Designing a minibinder for a MarR family regulator

How does a small protein cover a greasy surface that is bordered by charges? That is the problem posed by this site on a MarR family winged helix-turn-helix transcriptional regulator from Actinomycetes. Its helices present leucines and a phenylalanine among arginines and acidic residues, so a binder must bury hydrocarbon while leaving charged groups with water or a partner.

Target sequence: MLCRLLQQSFDAFDEAAAARLGVNRTDLRALDVVLGAGPVTAGELTAALRLSPAATTTVIDRLERSGLVARTRDSTNRRRVLVEATTAARAAEREIYRPVGEAGLHALARYDRAQLEAILDFLTTARRLQQEHAERVAAGPLLIP

Starting minibinder, 63 residues: MTPEEKEDRKWGLRPQEKMLKSWLRGMKELSAGDKLDVELYDRLINIVDLIYNDFYEAVDKAP

Co-folded model of the target and the binder:
């Protein structure tokens, strides 16, 4: 229950971020990969996104039109085209994500060791219980014929 | 779910996984190298990773 509410909060943030950048969610996912990995080929991006090559090209085209990525030729291999984030994309990332990263770090870094051990124990226990009871439910008979 | 719907759902989870791990890594860096604190943060990062991988596997197995 609480994990679903937390997921909804992250989804809302992601939608706001996409809106601020003027892109859709797929485009934001692609941009995130490029920002995190640095220059990548279209093939690497296709693999990371698990899209078709044609869909990846469409995403790259939209991001390029928005000024968020650029295609460049690799100076060491001119047949190789790299996709990399622009200065505008990096500035936007900092404006959108840096404040929440810093706020979270400030709010969360004050836990002492005992509190962190309790959080770890809670997460470990919750995961184990979910796995055990998911197996129990999956092994049971159909309840609604 | 279609394969496309499964991928979209998994991508909906990645921002929260990434943010949680980013916070934990920042907290680890601030611990200034205390070995017991570093180990504890690494265990927290690992349990987050395992929990989200469970989610991804559950999505992939969905009918």
């Amino acid at each position: 229950m609480l994990c679903r509410l937390l997921q909804q909060s992250f989804d809302a943030f992601d939608e706001a971020a996409a809106a601020r950048l003027g892109v859709n969610r797929t485009d934001l996912r692609a941009l995130d990969v490029v920002l995190g990995a640095g220059p990548v080929t279209a093939g690497e991006l296709t693999a990371a996104l698990r899209l078709s090559p044609a869909a990846t090209t469409t995403v790259i085209d939209r991001l390029e039109r928005s000024g968020l990525v650029a295609r460049t030729r690799d100076s060491t291999n001119r047949r190789r085209v790299l996709v990399e984030a622009t200065t505008a994309a990096r500035a936007a990332e900092r404006e959108i994500y840096r404040p929440v990263g810093e706020a979270g770090l400030h709010a969360l870094a004050r836990y002492d060791r005992a509190q962190l051990e309790a959080i770890l124990d809670f997460l470990t226990t919750a995961r184990r219980l979910q796995q055990e009871h998911a197996e129990r439910v999956a092994a049971g008979p159909l309840l609604i014929p | 779910m279609t394969p496309e719907e499964k991928e979209d759902r998994k991508w909906g989870l990645r921002p929260q996984e990434k943010m949680l791990k980013s916070w934990l890594r920042g907290m680890k860096e601030l611990s200034a190298g205390d070995k017991l604190d570093v180990e504890l943060y690494d265990r927290l990062i690992n349990i987050v990773d395992l929990i989200y991988n469970d989610f991804y596997e559950a999505v992939d197995k969905a009918p």

Every structure and every effect on binding described here is computed, not measured. The binder meets the target with two helices joined by a loop. The starting design is the first lead, and each new design is made from the current lead and compared with it.

Would a design with W11Y, K18Y, W23L and R43F outcompete the current lead for the target? Prediction: No, it would plausibly lose by a wide margin. In the lead, binder Trp11 rests against target Arg29 and Leu49, while binder Trp23 lies over target Gly101 and Gly104 and hydrogen-bonds to the nearby backbone. Leucine cannot supply that bonding, but the variant has no reliable placement and the four effects cannot be separated.

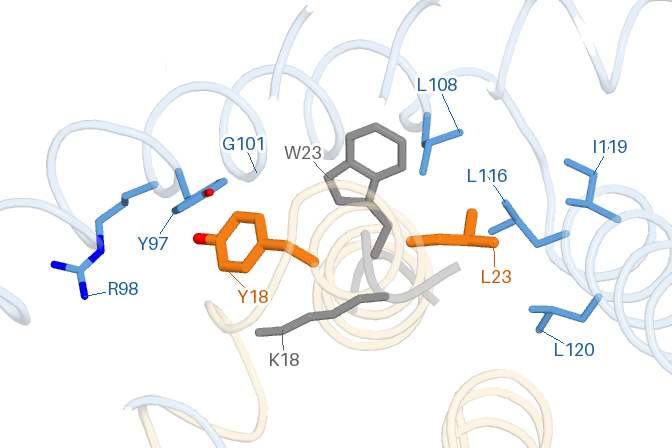
W23L and K18Y, with old side chains gray, new ones orange and target residues, including Tyr97, Gly101 and Leu108, blue. The close-ups each come from a single predicted structure, whose polar contacts are dashed; the discussion ignores those that don't recur across predictions.

Does the I47H design lose affinity for the target? Prediction: Yes, a great deal. Binder Ile47, on the second helix, nestles against target Leu120, Leu123 and Thr124, whereas the histidine design finds no convincing fit. A rigid, polar ring probably suits this spot poorly.

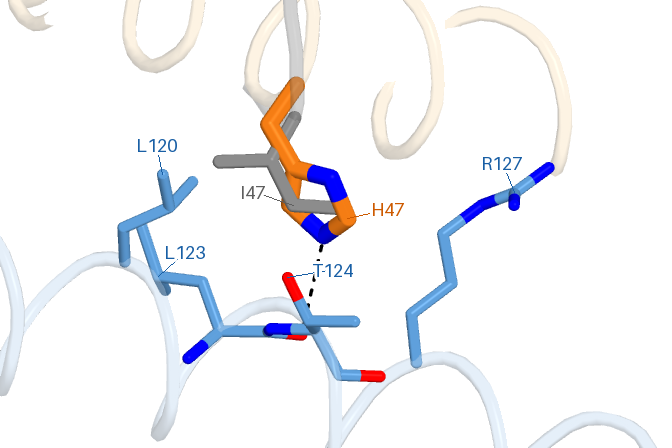
I47H with target Leu120, Leu123, Thr124 and Arg127.

Should K18E go into an affinity-maturation round? Prediction: It is optional, as binding seems unaffected. Binder Lys18, on the first helix, forms a salt bridge with target Asp32, and glutamate makes no lasting contact in its place. The bridge appears dispensable, though the lead keeps lysine.

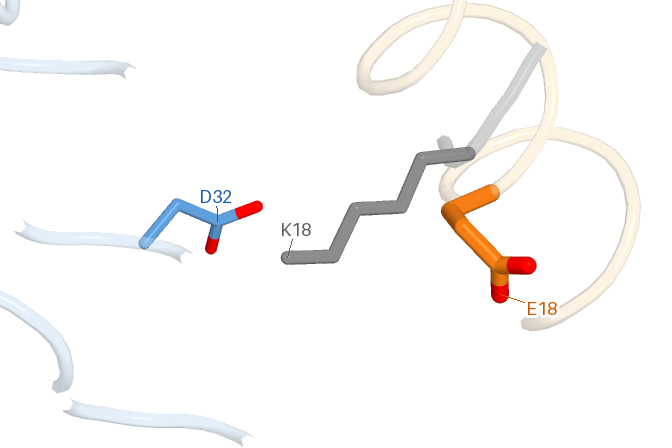
K18E with target Asp32.

With G12Y, L13Y, L36Y and L44K, would the binder hold the target more firmly? Prediction: No, far less firmly. Binder Leu44 normally sits among target Leu116, Ile119 and Leu120, where burying a lysine's charge would be costly. The three tyrosines also add bulk near the target, and without a dependable bound structure the cause stays open.

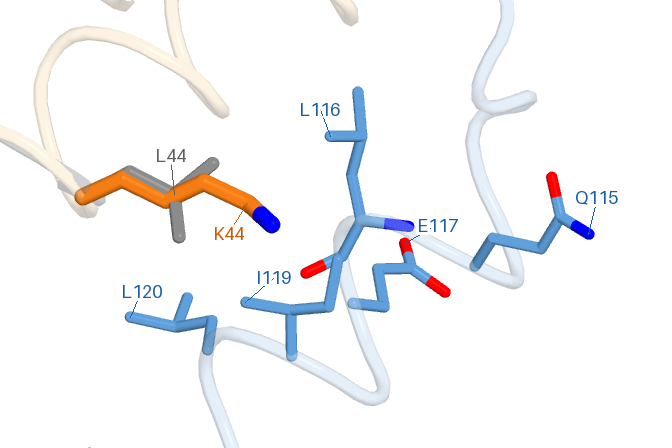
L44K, overlaid on the earlier design's pose, with target Leu116, Ile119 and Leu120.

Is the version with Q16Y, W23A, L36W and D37W a better binder than the current lead? Prediction: No, a much poorer one. Alanine removes the ring of binder Trp23, and D37W removes a charge that pairs with target Arg113. Either loss could matter, as could the other two mutations, and how the variant would sit is uncertain.

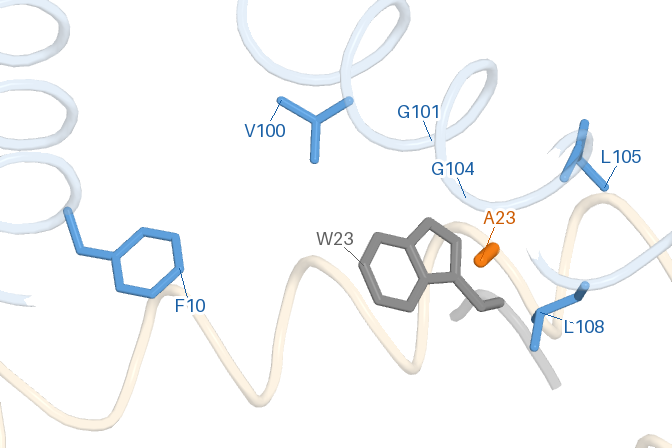
W23A with target Phe10, Val100, Gly101, Gly104 and Leu108.

Would a design with W23Q, G26Y, M27E and I47Y outcompete the current lead? Prediction: No, it would likely fall far behind. Binder Met27 lies against target Leu105, Leu108 and Ala109, an unwelcoming patch for glutamate. The design also gives up Trp23 and puts another ring at position 47. These are all possible causes, with no trustworthy pose to distinguish them.

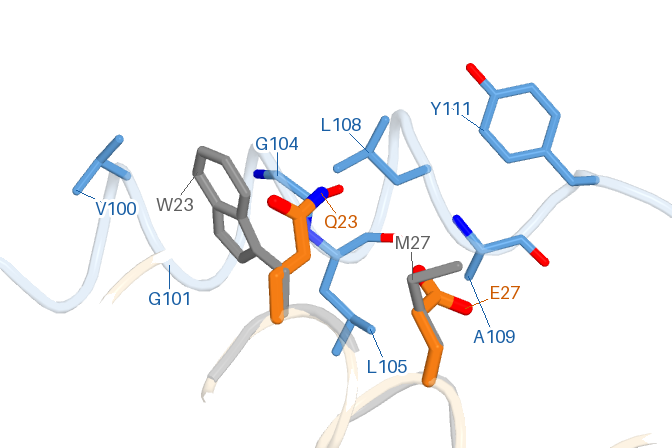
W23Q and M27E, overlaid on the earlier pose, with target Gly101, Gly104, Leu105 and Leu108.

Does a design with E7Q, K18R, R43L and D54N lose affinity? Prediction: Yes, heavily. Binder Glu7 and Asp54 pair with target Arg50 and Arg127, respectively, and their amide replacements keep the shape but drop the charge. That may contribute, although positions 18 and 43 change too and the new contacts are unresolved.

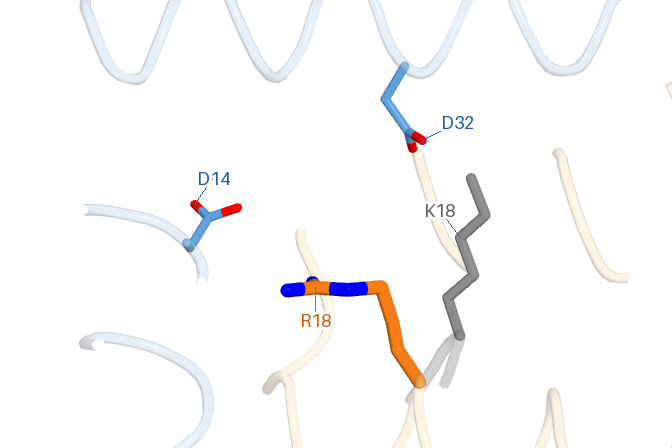
K18R, overlaid on the earlier pose, with target Asp14 and Asp32.

Should E7D, L44A, L50H and I51V go into affinity maturation? Prediction: No, together they seem to undermine binding severely. In the lead, binder Leu50 and Ile51 lean on target Arg127, with Ile51 also reaching target Leu123. Trimming positions 44 and 51 plausibly leaves gaps along the second helix, but the variant cannot be placed with confidence.

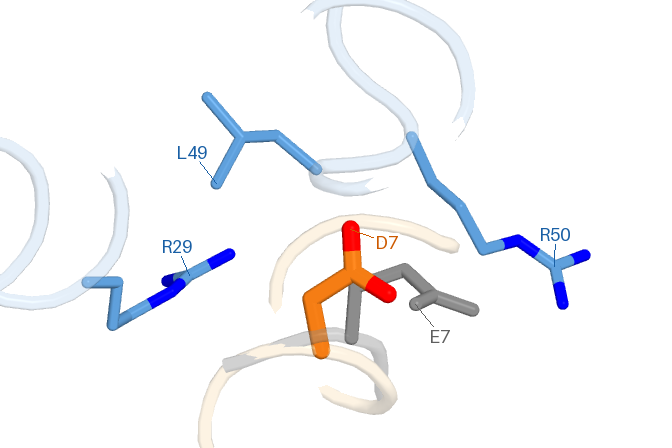
E7D, overlaid on the earlier pose, with target Arg29, Leu49 and Arg50.

With S31K, would the binder grip more firmly? Prediction: No, about as firmly as before. At this position, late in the binder's first helix, neither serine nor lysine touches the target consistently. The lead is unchanged.

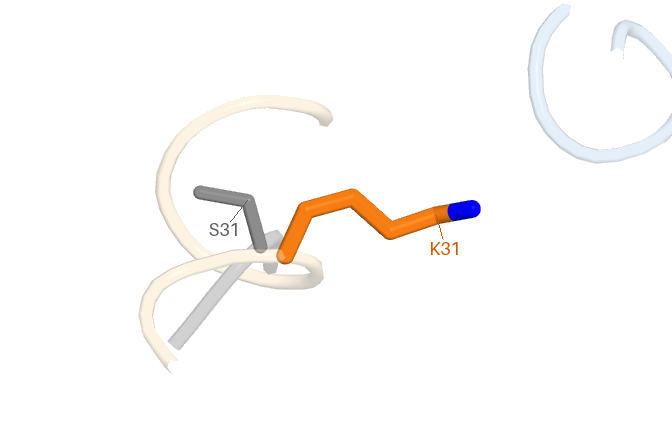
S31K, with no target residue near enough to draw.

Is the version with L36D, L40D, R43M and L44F a better binder? Prediction: No, it is far poorer. Binder Leu40 fits against target Arg113, Leu116 and Glu117. Aspartate would sacrifice nonpolar surface beside a like charge, and phenylalanine might crowd position 44. Both are inferences, since no clear binding arrangement emerges.

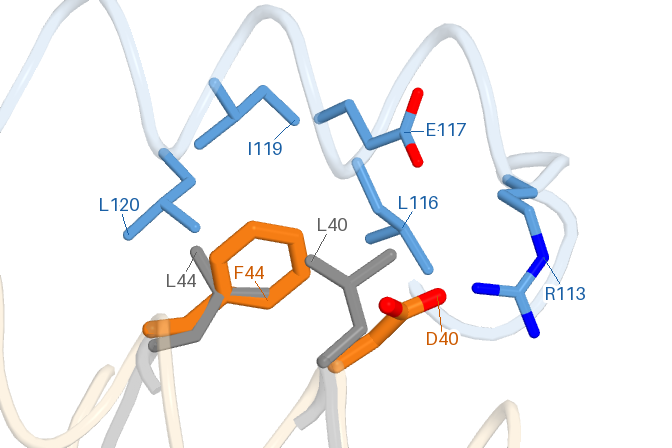
L44F and L40D, overlaid on the earlier pose, with target Arg113, Leu116, Glu117 and Leu120.

Would a design with E7D, M27Q, D37Q and I51R outcompete the current lead? Prediction: No, it would plausibly lose badly. Its placement is uncertain, but I51R could set a positive charge beside target Arg127. Meanwhile, binder position 27 turns polar and position 37 loses the charge that attracts target Arg113.

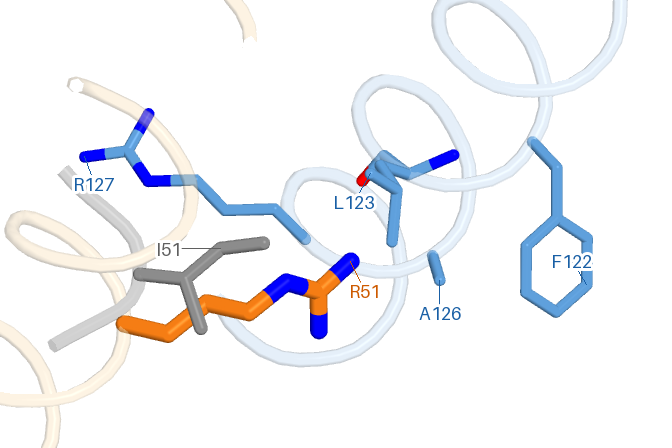
I51R, overlaid on the earlier pose, with target Phe122, Leu123, Ala126 and Arg127.

Does a design with G12L, S31K and L44A lose affinity? Prediction: Yes, much of it. No reliable complex results, and since S31K alone is neutral, suspicion falls on the other two. Alanine may fall short of the nonpolar patch that binder Leu44 covers, or leucine may not fit where binder Gly12 grazes target Asp11 and Arg25.

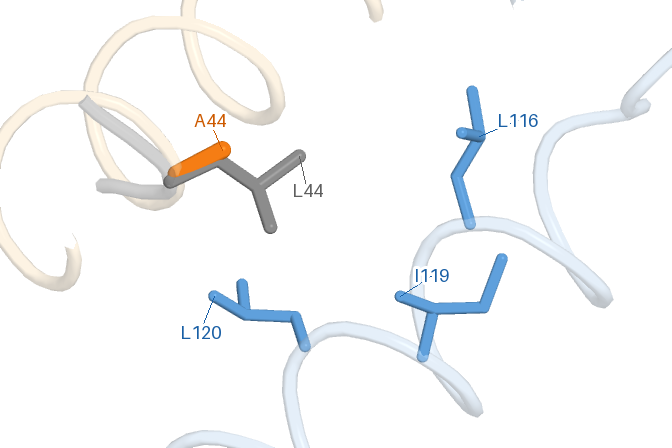
L44A with target Leu116, Ile119 and Leu120.

Should D34S go into affinity maturation? Prediction: It is optional, with binding apparently unchanged. Serine in the binder's loop gives up the salt bridge to target Arg113, and the bridge from binder Glu7 to target Arg50 also disappears. Binder Asp37 still pairs with that first arginine, which may suffice. The lead keeps Asp34.

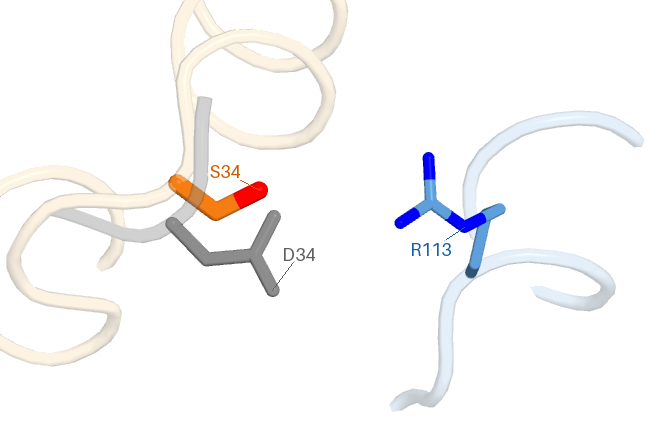
D34S with target Arg113.

With L20Y, L36E and I47Q, would the binder hold on more firmly? Prediction: Yes, more firmly. Binder Tyr20 reaches target Phe10, whereas leucine has no regular partner. Binder Glu36 stays against target Arg113 and adds a salt bridge. Binder Gln47 preserves the contacts with target Leu120, Leu123 and Thr124 while hydrogen-bonding to the threonine, so a flexible polar chain may fit where histidine's ring does not. No one mutation can take the credit, and all three enter the new lead.

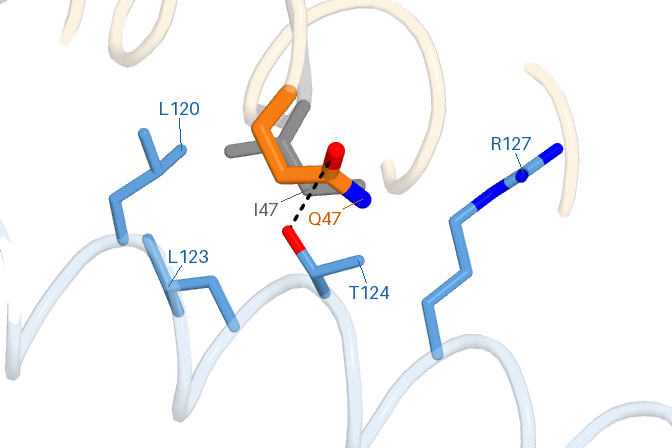
I47Q with target Leu120, Leu123, Thr124 and Arg127.

Is the P3E version a better binder than the current lead? Prediction: No, they are on par. Position 3, at the start of the binder's first helix, makes no persistent target contact with either side chain. Proline stays.

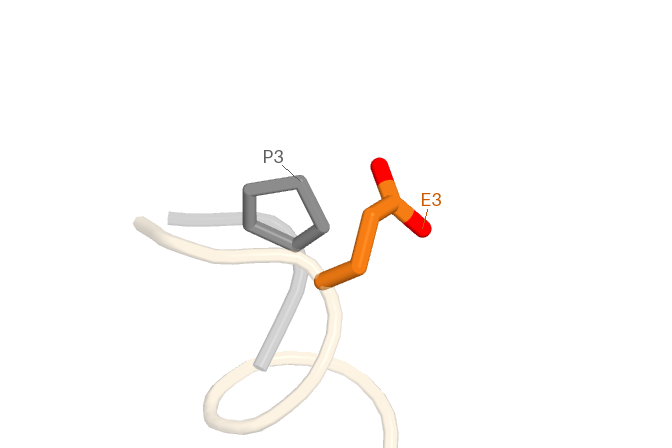
P3E, with no target residue near enough to draw.

Would the P15K design outcompete the current lead? Prediction: Yes, plausibly it would. Binder Pro15 simply rests against target Asp14. Lysine keeps that contact, adds a salt bridge to it, and both touches and hydrogen-bonds to target Tyr97. Nearby, binder Glu4 meets target Arg50 and Leu51, and binder Asp8 meets target Arg25. These gains apparently outweigh the loss of salt bridges from binder Glu7 and Lys18 and of the bond from binder Trp23 to the target's Val100 backbone. Lys15 is carried forward.

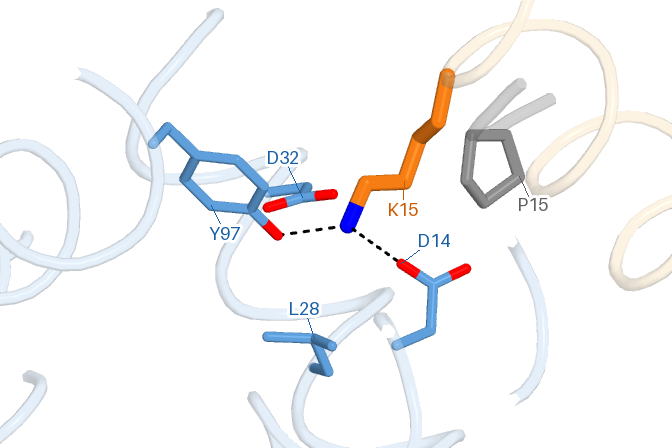
P15K with target Asp14, Leu28, Asp32 and Tyr97.

Does S31K cost this lead any affinity? Prediction: No, affinity is preserved. Once again, neither side chain at binder position 31 settles against the target, and the mutation is not adopted here.

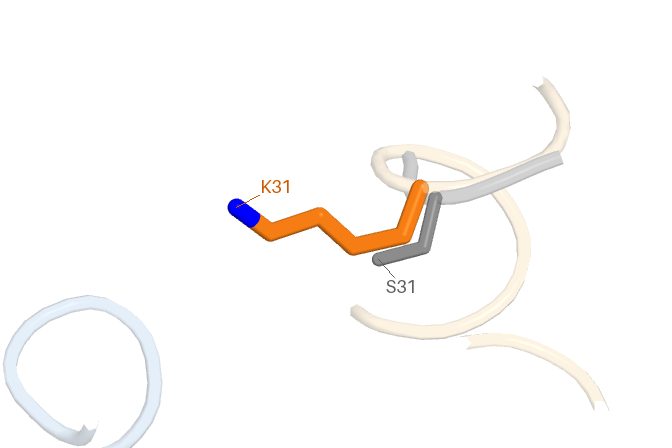
S31K, with no target residue close enough to show.

Should E17Q, R25E, S31K and G33K go into affinity maturation? Prediction: Yes, together they seem to boost binding. Unlike serine, binder Lys31 now touches target Ala109 and hydrogen-bonds to the backbone of target Ala109 and Tyr111. Binder Trp23 regains backbone bonds and its contact with target Leu108, while binder Leu24, Met27 and Glu36 lose some packing.

The other three mutated positions make no steady contact before or after. Because S31K alone is neutral, they may help indirectly, though the contacts do not show how. All four join the lead.

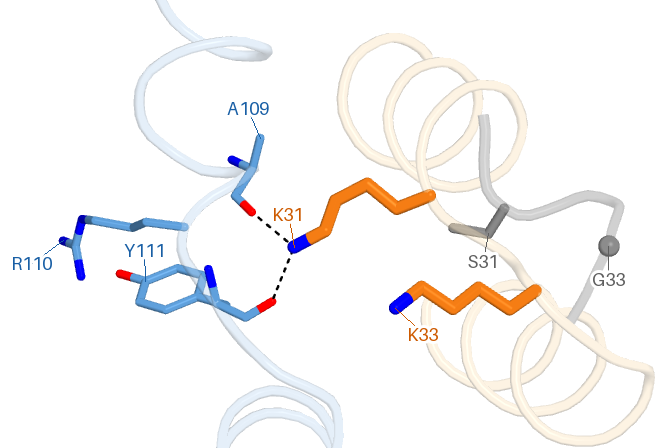
S31K and G33K with target Ala109, Arg110 and Tyr111.

With Y20A, R43P and L44I, would the binder hold the target more firmly? Prediction: No, less firmly. Binder Ala20 no longer reaches target Phe10. Binder Pro43 and Ile44 keep their predecessors' partners, although proline may strain the second helix. Despite some new packing elsewhere, binder Lys31 releases target Ala109 and binder Asp34 loses its salt bridge. The cause is not isolated, and the lead stands.

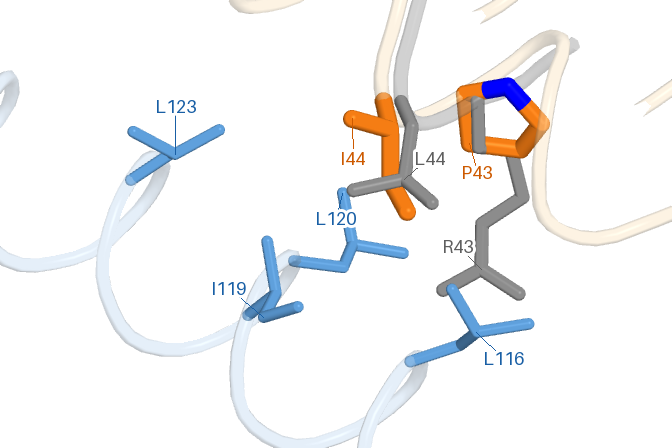
L44I and R43P with target Leu116, Ile119, Leu120 and Leu123.

The best design overall carries P15K, E17Q, L20Y, R25E, S31K, G33K, L36E and I47Q. It is predicted to bind far better than the starting design, with a confidently modelled interface.

Final sequence: MTPEEKEDRKWGLRKQQKMYKSWLEGMKELKAKDKEDVELYDRLINQVDLIYNDFYEAVDKAP

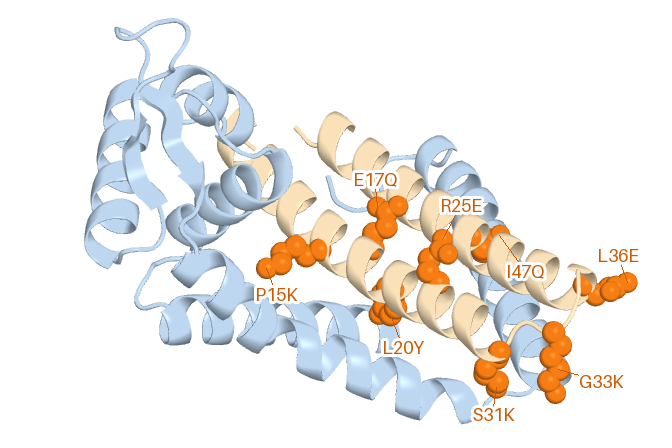
The final complex, with the target pale blue, the binder pale orange and side chains that differ from the start as orange spheres.

The predictions favor a nonpolar core on both binder helices. On the first, that means Trp23 over target Gly101 and Gly104, Met19 and Tyr20 against target Phe10, and Met27 against target Leu105 and Leu108. On the second, Leu40, Leu44 and Ile51 follow the target's ridge from Leu116 to Leu123. Every design that replaces binder Trp23 or Leu44 fares worse, although always with other mutations present.

Around that core, the predictions favor polar side chains that can reach a partner. The clearest case is binder Lys15 beside target Asp14 and Tyr97. Binder Gln47 at target Thr124 and binder Lys31 at the target backbone are supported only in combination, as is Tyr20. Acidic binder residues at positions 8, 37 and 54 complement the target's arginines, while the bridges from positions 18 and 34 each appear expendable. The predictions argue against histidine at position 47 and, more tentatively, against shrinking the core side chains, putting charges in their place or setting a proline in the middle of the second helix.